# A minibinder against very short patch repair endonuclease

The binder covers one face of a target helix and the edge of a neighboring sheet, a surface where hydrophobic side chains lie among polar and charged ones. The target is very short patch repair endonuclease, a bacterial DNA repair enzyme.

Target sequence: MDNLTPEQRRKNMQAIKSTNTKDEVRLAKALWSLGYRYRKNNKKIFGKPDITFAKYKIAIFIDSEFFHGKDWETQKLRIKSNREYWIPKIERNKQRDVEVNTFLISENWTVLRFWSKEIQKELDLCLQKIQEEIALKINDVSKNTIETKY

Starting 84-residue minibinder: MKFVFENGYLIVKLPNNVIRLYDEPFLFGEIKEVKGEGDNMSLEELKKAYEEVEKELKSGKLSKFERAVLKVVKKILKKLIEEQ

The predicted pose of the binder on its target:
Amino acid sequence: MDNLTPEQRRKNMQAIKSTNTKDEVRLAKALWSLGYRYRKNNKKIFGKPDITFAKYKIAIFIDSEFFHGKDWETQKLRIKSNREYWIPKIERNKQRDVEVNTFLISENWTVLRFWSKEIQKELDLCLQKIQEEIALKINDVSKNTIETKY
Amino acid sequence: MKFVFENGYLIVKLPNNVIRLYDEPFLFGEIKEVKGEGDNMSLEELKKAYEEVEKELKSGKLSKFERAVLKVVKKILKKLIEEQ
């Protein structure tokens, strides 16, 4: 297995960052076009979600597959170069993801995480999931109001 | 109480129970399974685990993260008990 050239390594890092940025814009534009309003890059929320619906307490993250370790048991074995740097870094990212999810859920947030390629290739399914979660939140508000009367 | 991150699971060890949580980005917000050492918990085991979690939450010796973990576990146990 040949190591990546410095230029190829640089391109890979740029693509990871650029993909998350491009995927955020793609998802945000689609939501806006559907009539939804949200905040981007909300730093007040633990974990700094890429998109938040504060009214519904829905936090959305877009995760690059490499940096967040998709299929980690398999992909860990595929890392051939700089393993001592990458493996601990990705494993720490995965642990941080679990910590962020746990904190948000404990504060009654709904957390949605999408892989970058899901946004790129299956955007309609990602939108459908978001719409379903918003609909559930609207229904829960109505149900809680009715149950309080009982 | 102890917790361990392992292969995408958050594992919570209580004095009498072990609970595994699943997180998937596309389905997050729903934890599909709670297990005691690899088996599904009975209704009695769920209620006992719920009481243990409430006791631990009242102990006052939890870190901020440990408290968040137990709040999530409590929500899941309550949901599972209600589904029985």

All complexes here are modeled, and all binding outcomes are predicted from them rather than measured. Each round makes substitutions in the best binder so far, the incumbent, and compares the variant with it.

## The binder's second helix

Round 1 combines Ala68Lys and Lys75Arg. Binder Ala68 rests against target Phe103, while binder Lys75 hydrogen-bonds to the target's Asn108 and Ile105 backbone. If both substitutions were made, binding would probably be severely compromised. The variant has no reliable placement on the target, and neither change can be blamed alone.

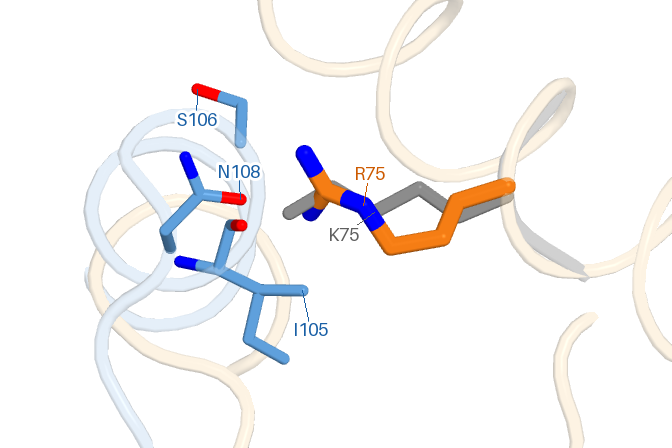
Lys75Arg, with the variant overlaid on the earlier pose, shows the old side chain in gray, the new in orange, and target Ile105, Ser106 and Asn108 in blue. Each close-up shows one of several predicted models, with close polar atoms joined by dashes; the text counts only contacts that most of the models share.

Round 2 makes Val72Ile, where the valine nestles among target Thr102, Ile105 and Ser106. By the model's reckoning, this variant is a far weaker binder than the incumbent. No dependable complex emerges, suggesting that the site lacks room for even one more carbon.

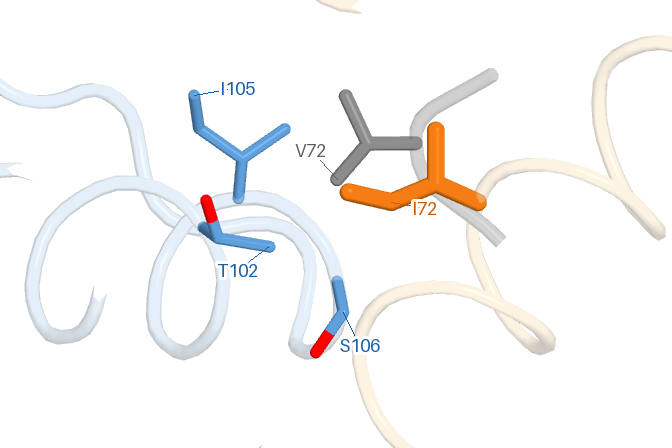
Val72Ile is shown with target Thr102, Ile105 and Ser106.

## The binder's first strand and interface loop

Round 3 makes Phe5Trp in the first strand, where the phenylalanine lies against target Gln95 and Val98. The variant is predicted to bind about equally well, so the incumbent stays. Tryptophan keeps both contacts and reaches target Glu99. Elsewhere, the backbone of binder Pro25 gains a hydrogen bond to target Trp115, while binder Asn7 loses one to target Glu73. These changes may cancel.

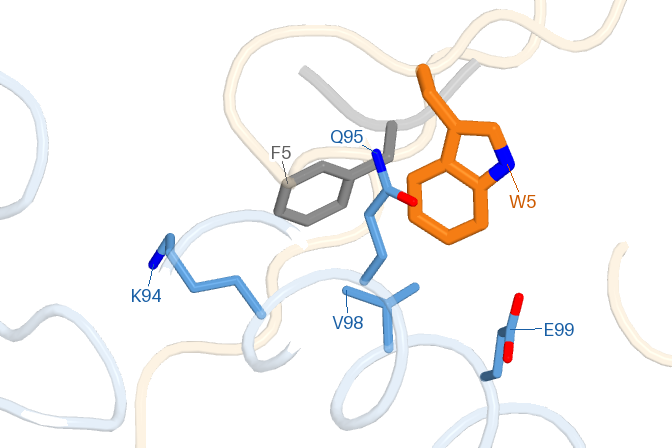
Phe5Trp appears beside target Lys94, Gln95, Val98 and Glu99.

Round 4 makes Pro25Lys, replacing a loop residue that touches target Arg113 and Trp115. The predicted effect on binding is roughly neutral, and the substitution is not kept. Lysine finds no lasting partner, which suggests that the proline's contacts contribute little in this pose.

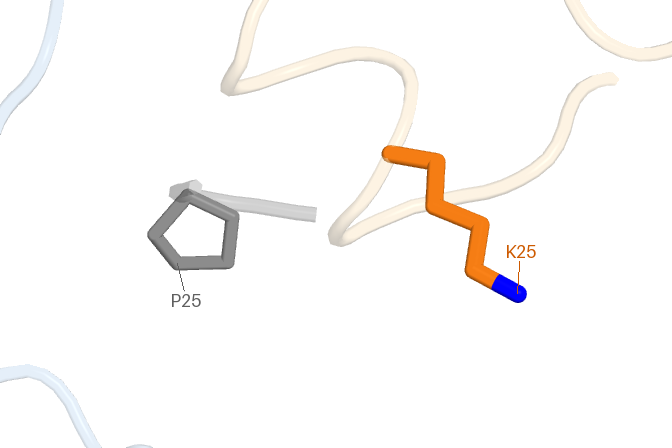
Pro25Lys is shown with the old binder overlaid on the new pose and no target residue near enough to draw.

Round 5 pairs Phe26Ile with Val72Ile. The loop phenylalanine touches target Glu118, and the valine meets target Thr102, Ile105 and Ser106. Given both, the model would expect greatly diminished binding. The binder's position becomes uncertain, but Val72Ile does that alone, so little is learned about Phe26Ile.

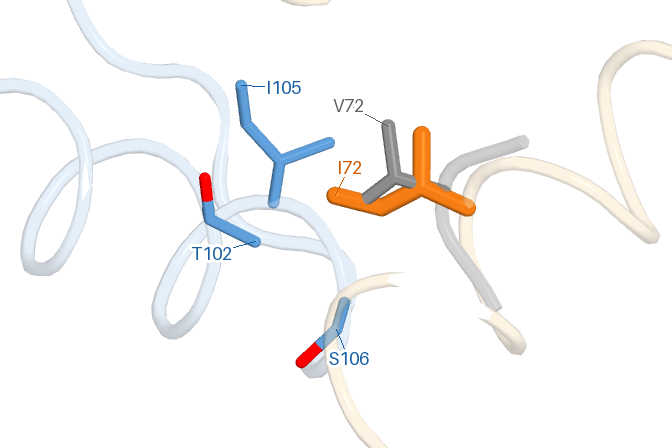
Val72Ile is drawn among target Thr102, Ile105 and Ser106.

## Around target Thr102 and Phe103

Round 6 joins Phe5Tyr, at the contact with target Gln95 and Val98, to Ala68Leu, at the contact with target Phe103. If these were made, binding would be expected to suffer badly. Without a trustworthy pose, the contacts cannot separate their effects.

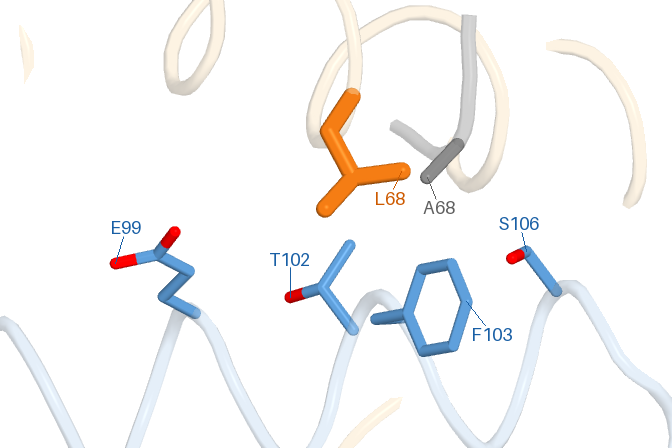
Ala68Leu appears with target Glu99, Thr102, Phe103 and Ser106.

Round 7 makes Ala68Ser, adding a hydroxyl to the methyl group that meets target Phe103. By the model's reckoning, this is a weaker binder than the incumbent. Its placement is unreliable, perhaps because a polar group is costly to bury against an aromatic ring.

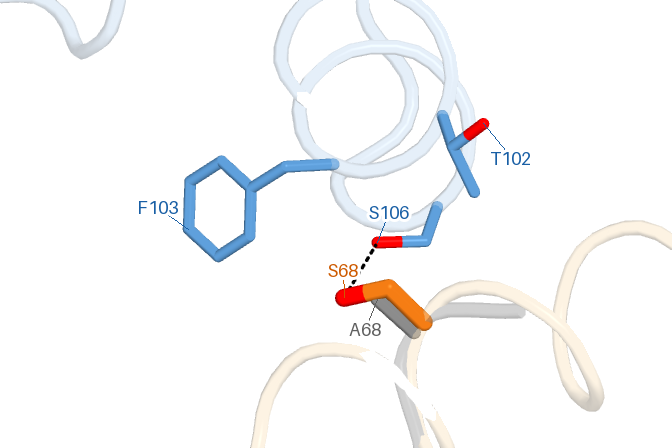
Ala68Ser is shown near target Thr102, Phe103 and Ser106.

Round 8 tests Ala68Leu alone, again opposite target Phe103. The variant is predicted to bind far worse. It finds no convincing pose, so this substitution could account for round 6. Leucine is nonpolar like alanine, which points to size as the difficulty.

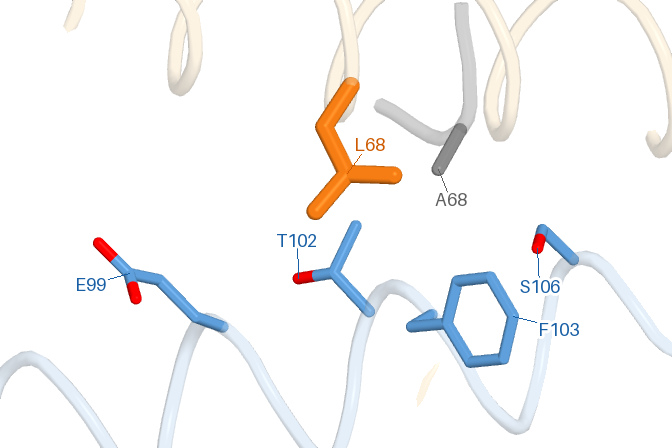
Ala68Leu is drawn beside target Glu99, Thr102, Phe103 and Ser106.

Round 9 makes Ala68Met, offering target Phe103 a flexible chain in place of the methyl. The computed effect on binding, judged against the incumbent, is a large reduction. Again no arrangement is dependable. Every replacement tried here is larger than alanine, and the smallest does least harm, suggesting that the helices approach very closely.

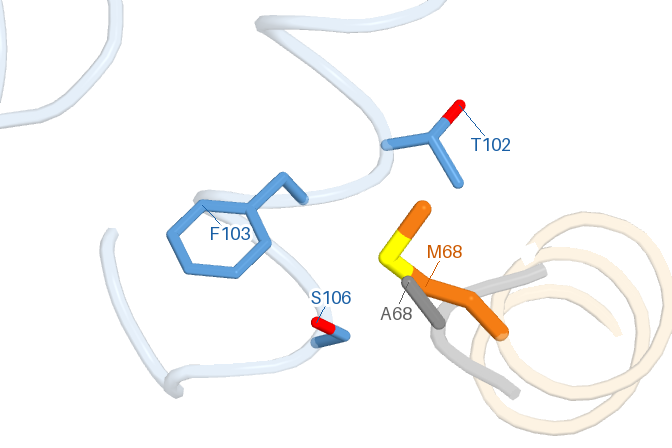
Ala68Met appears with target Thr102, Phe103 and Ser106.

Round 10 makes Phe65Tyr, one helical turn earlier, where the ring lies across target Glu99, Thr102 and Phe103. Given this substitution, the model would expect diminished binding. Tyrosine keeps those contacts, but the binder moves: its Phe26 reaches target Asn101, and its Lys71 loses a salt bridge to target Glu107. Accommodating the hydroxyl may force a poorer fit.

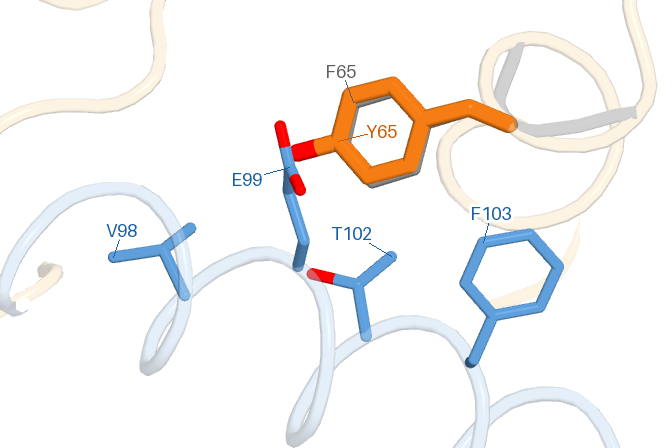
Phe65Tyr is shown with target Val98, Glu99, Thr102 and Phe103.

Round 11 makes Val72Tyr at the site formed by target Thr102, Ile105 and Ser106. If it were made, predicted binding would be heavily compromised. No credible complex results. As with isoleucine, the likely cause is crowding in a space that valine already fills.

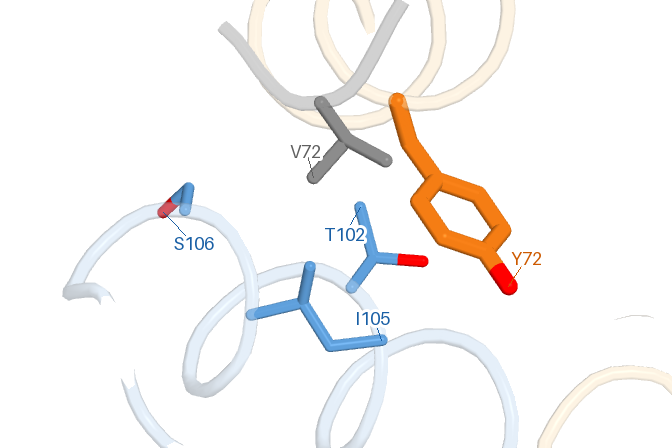
Val72Tyr appears among target Thr102, Ile105 and Ser106.

## The rim of the interface

Round 12 combines Phe26Trp and Lys75Ser. The phenylalanine touches target Glu118, and the lysine hydrogen-bonds to the target's Asn108 and Ile105 backbone. By the model's reckoning, the variant is a much weaker binder. Its pose is unresolved. Tryptophan may be too bulky or serine too short, but neither is tested alone.

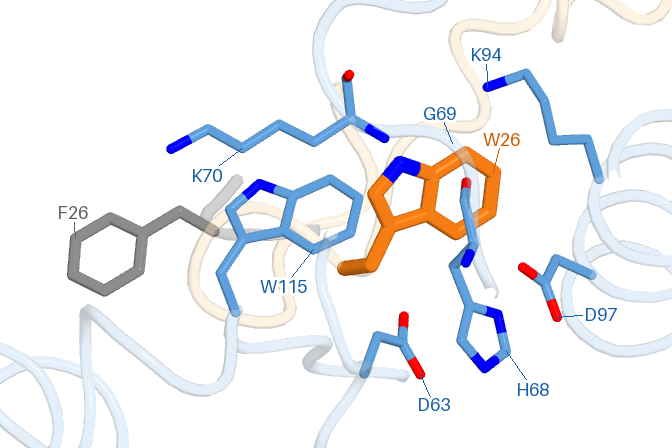
Phe26Trp, with the variant overlaid on the earlier pose, appears near target residues including Asp63, Lys94, Asp97 and Trp115.

Round 13 makes two loop substitutions, Asn7Pro and Phe28Tyr. The asparagine hydrogen-bonds to target Glu73, and the phenylalanine only grazes target Val111 and Leu112. The variant is expected to bind far worse. No reliable contacts remain to explain why, although proline could distort its loop.

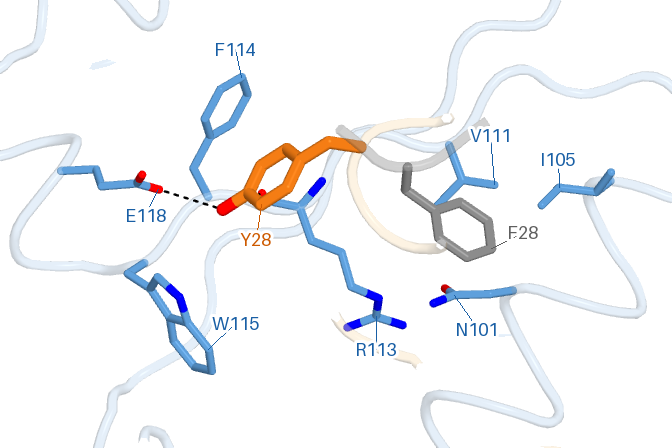
Phe28Tyr is drawn with target residues including Asn101, Ile105, Val111 and Arg113.

## The binder's helix and loop together

Round 14 makes Val69Leu in the second helix, where the valine touches target Thr102. The predicted effect on binding is a large improvement, and this variant becomes the incumbent. Leucine still touches target Thr102, but the binder shifts. Its Pro25 leaves target Trp115, settles against target Asp97 and Val98, and makes a backbone hydrogen bond to target Asn101. Binder Asn7 and Lys71 lose their links to target Glu73 and Glu107, respectively. The longer side chain plausibly reseats the binder so that its loop fits the target helix better.

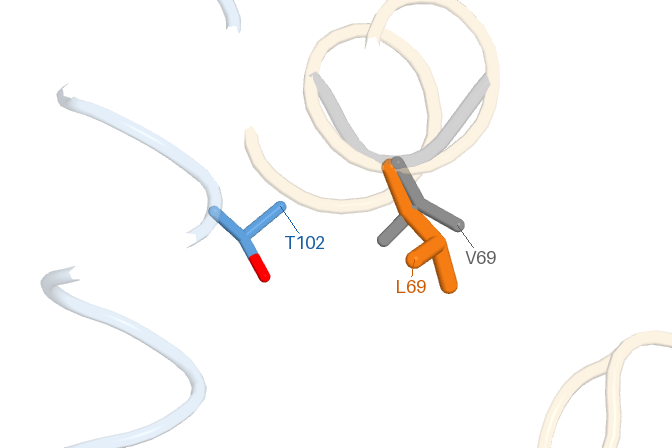
Val69Leu is shown beside target Thr102.

Round 15 adds the loop substitutions Asp23Ala and Phe26Lys. In the new incumbent, the aspartate brushes target Val98, and the phenylalanine contacts target Asp63, Arg113, Phe114 and Trp115. Given this pair, the model would expect improved binding, and both are carried forward.

Alanine remains marginal to the interface. Lysine lies along target Trp115, hydrogen-bonds to the backbone of target Arg113 and forms a salt bridge with target Glu118. Binder Pro25 gains contact with target Lys94, and binder Glu30 pairs with target Lys129, while binder Phe28 leaves target Asn101 and Ile105. Lysine's hydrocarbon stem and charged tip seem suited to this aromatic and acidic site, but the credit belongs to the pair.

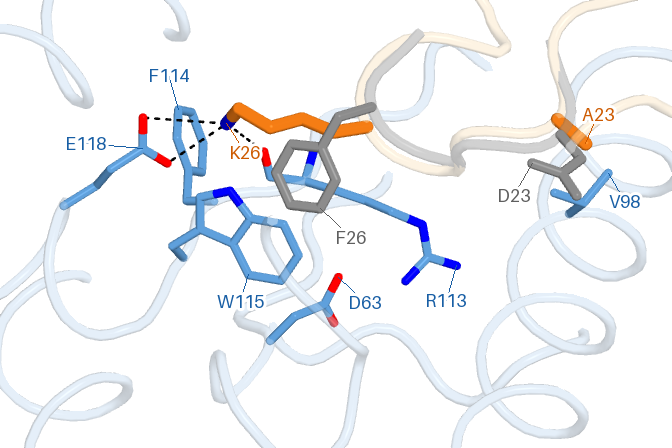
Phe26Lys and Asp23Ala appear with target Asp63, Val98, Arg113, Phe114, Trp115 and Glu118.

Round 16 combines Glu24Gln and Phe65Tyr. The loop glutamate forms a salt bridge with target Lys94, and the phenylalanine covers target Glu99, Thr102 and Phe103. If both were made, modeled binding would fall sharply. The binder cannot be placed with confidence. Phe65Tyr is unfavorable in round 10, and removing a charge pair may compound the loss.

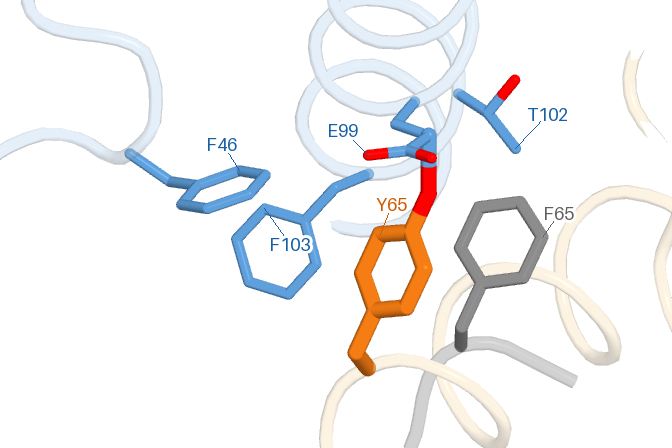
Phe65Tyr is drawn near target Phe46, Glu99, Thr102 and Phe103.

Round 17 makes Gly29Tyr, at a loop position that scarcely reaches target Ile105. By the model's reckoning, the variant binds more weakly than the incumbent. Tyrosine packs against that isoleucine, but binder Pro25 loses target Lys94, binder Lys26 loses its hydrogen bond to target Arg113, and binder Glu30 parts from target Lys129. Glycine may permit the loop shape that these contacts require.

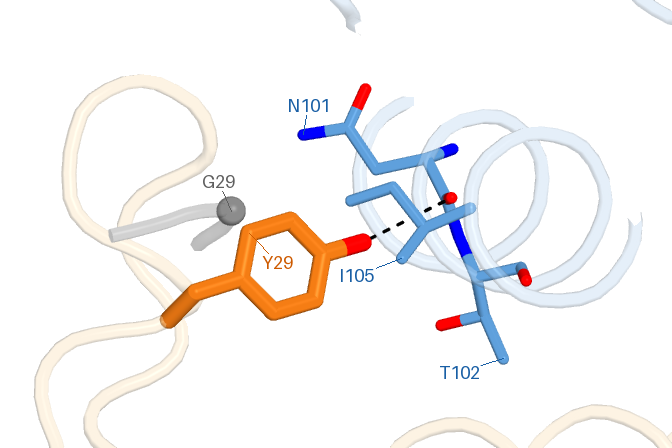
Gly29Tyr appears beside target Asn101, Thr102 and Ile105.

## The whole interface

The best design comes from round 15 and carries Asp23Ala, Phe26Lys and Val69Leu. Its interface is confidently modeled, and it is predicted to bind far better than the starting design.

Final sequence: MKFVFENGYLIVKLPNNVIRLYAEPKLFGEIKEVKGEGDNMSLEELKKAYEEVEKELKSGKLSKFERALLKVVKKILKKLIEEQ

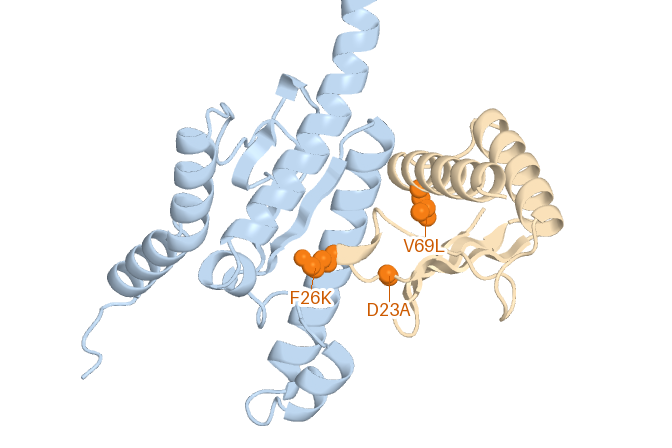
The final complex shows the target in pale blue and the binder in pale orange, with side chains that differ from the start as orange spheres.

Against the target helix, the predictions favor closely sized nonpolar side chains on the binder: Phe65 across target Glu99, Thr102 and Phe103, little Ala68 against target Phe103, Leu69 on target Thr102, and Val72 beside target Ile105 and Ser106. Binder position 5, over target Gln95 and Val98, accepts phenylalanine or tryptophan. Binder Lys75 supplies hydrogen bonds at the helix end, though its contribution is never isolated.

In the binder's loop, the favored design has complementary charges, with Glu24, Lys26 and Glu30 meeting target Lys94, Glu118 and Lys129, respectively. Binder Pro25 and Phe28 add packing against the target helix.

The predictions argue against enlarging binder Ala68 or Val72, adding a hydroxyl to binder Phe65, or placing a bulky ring at binder Gly29.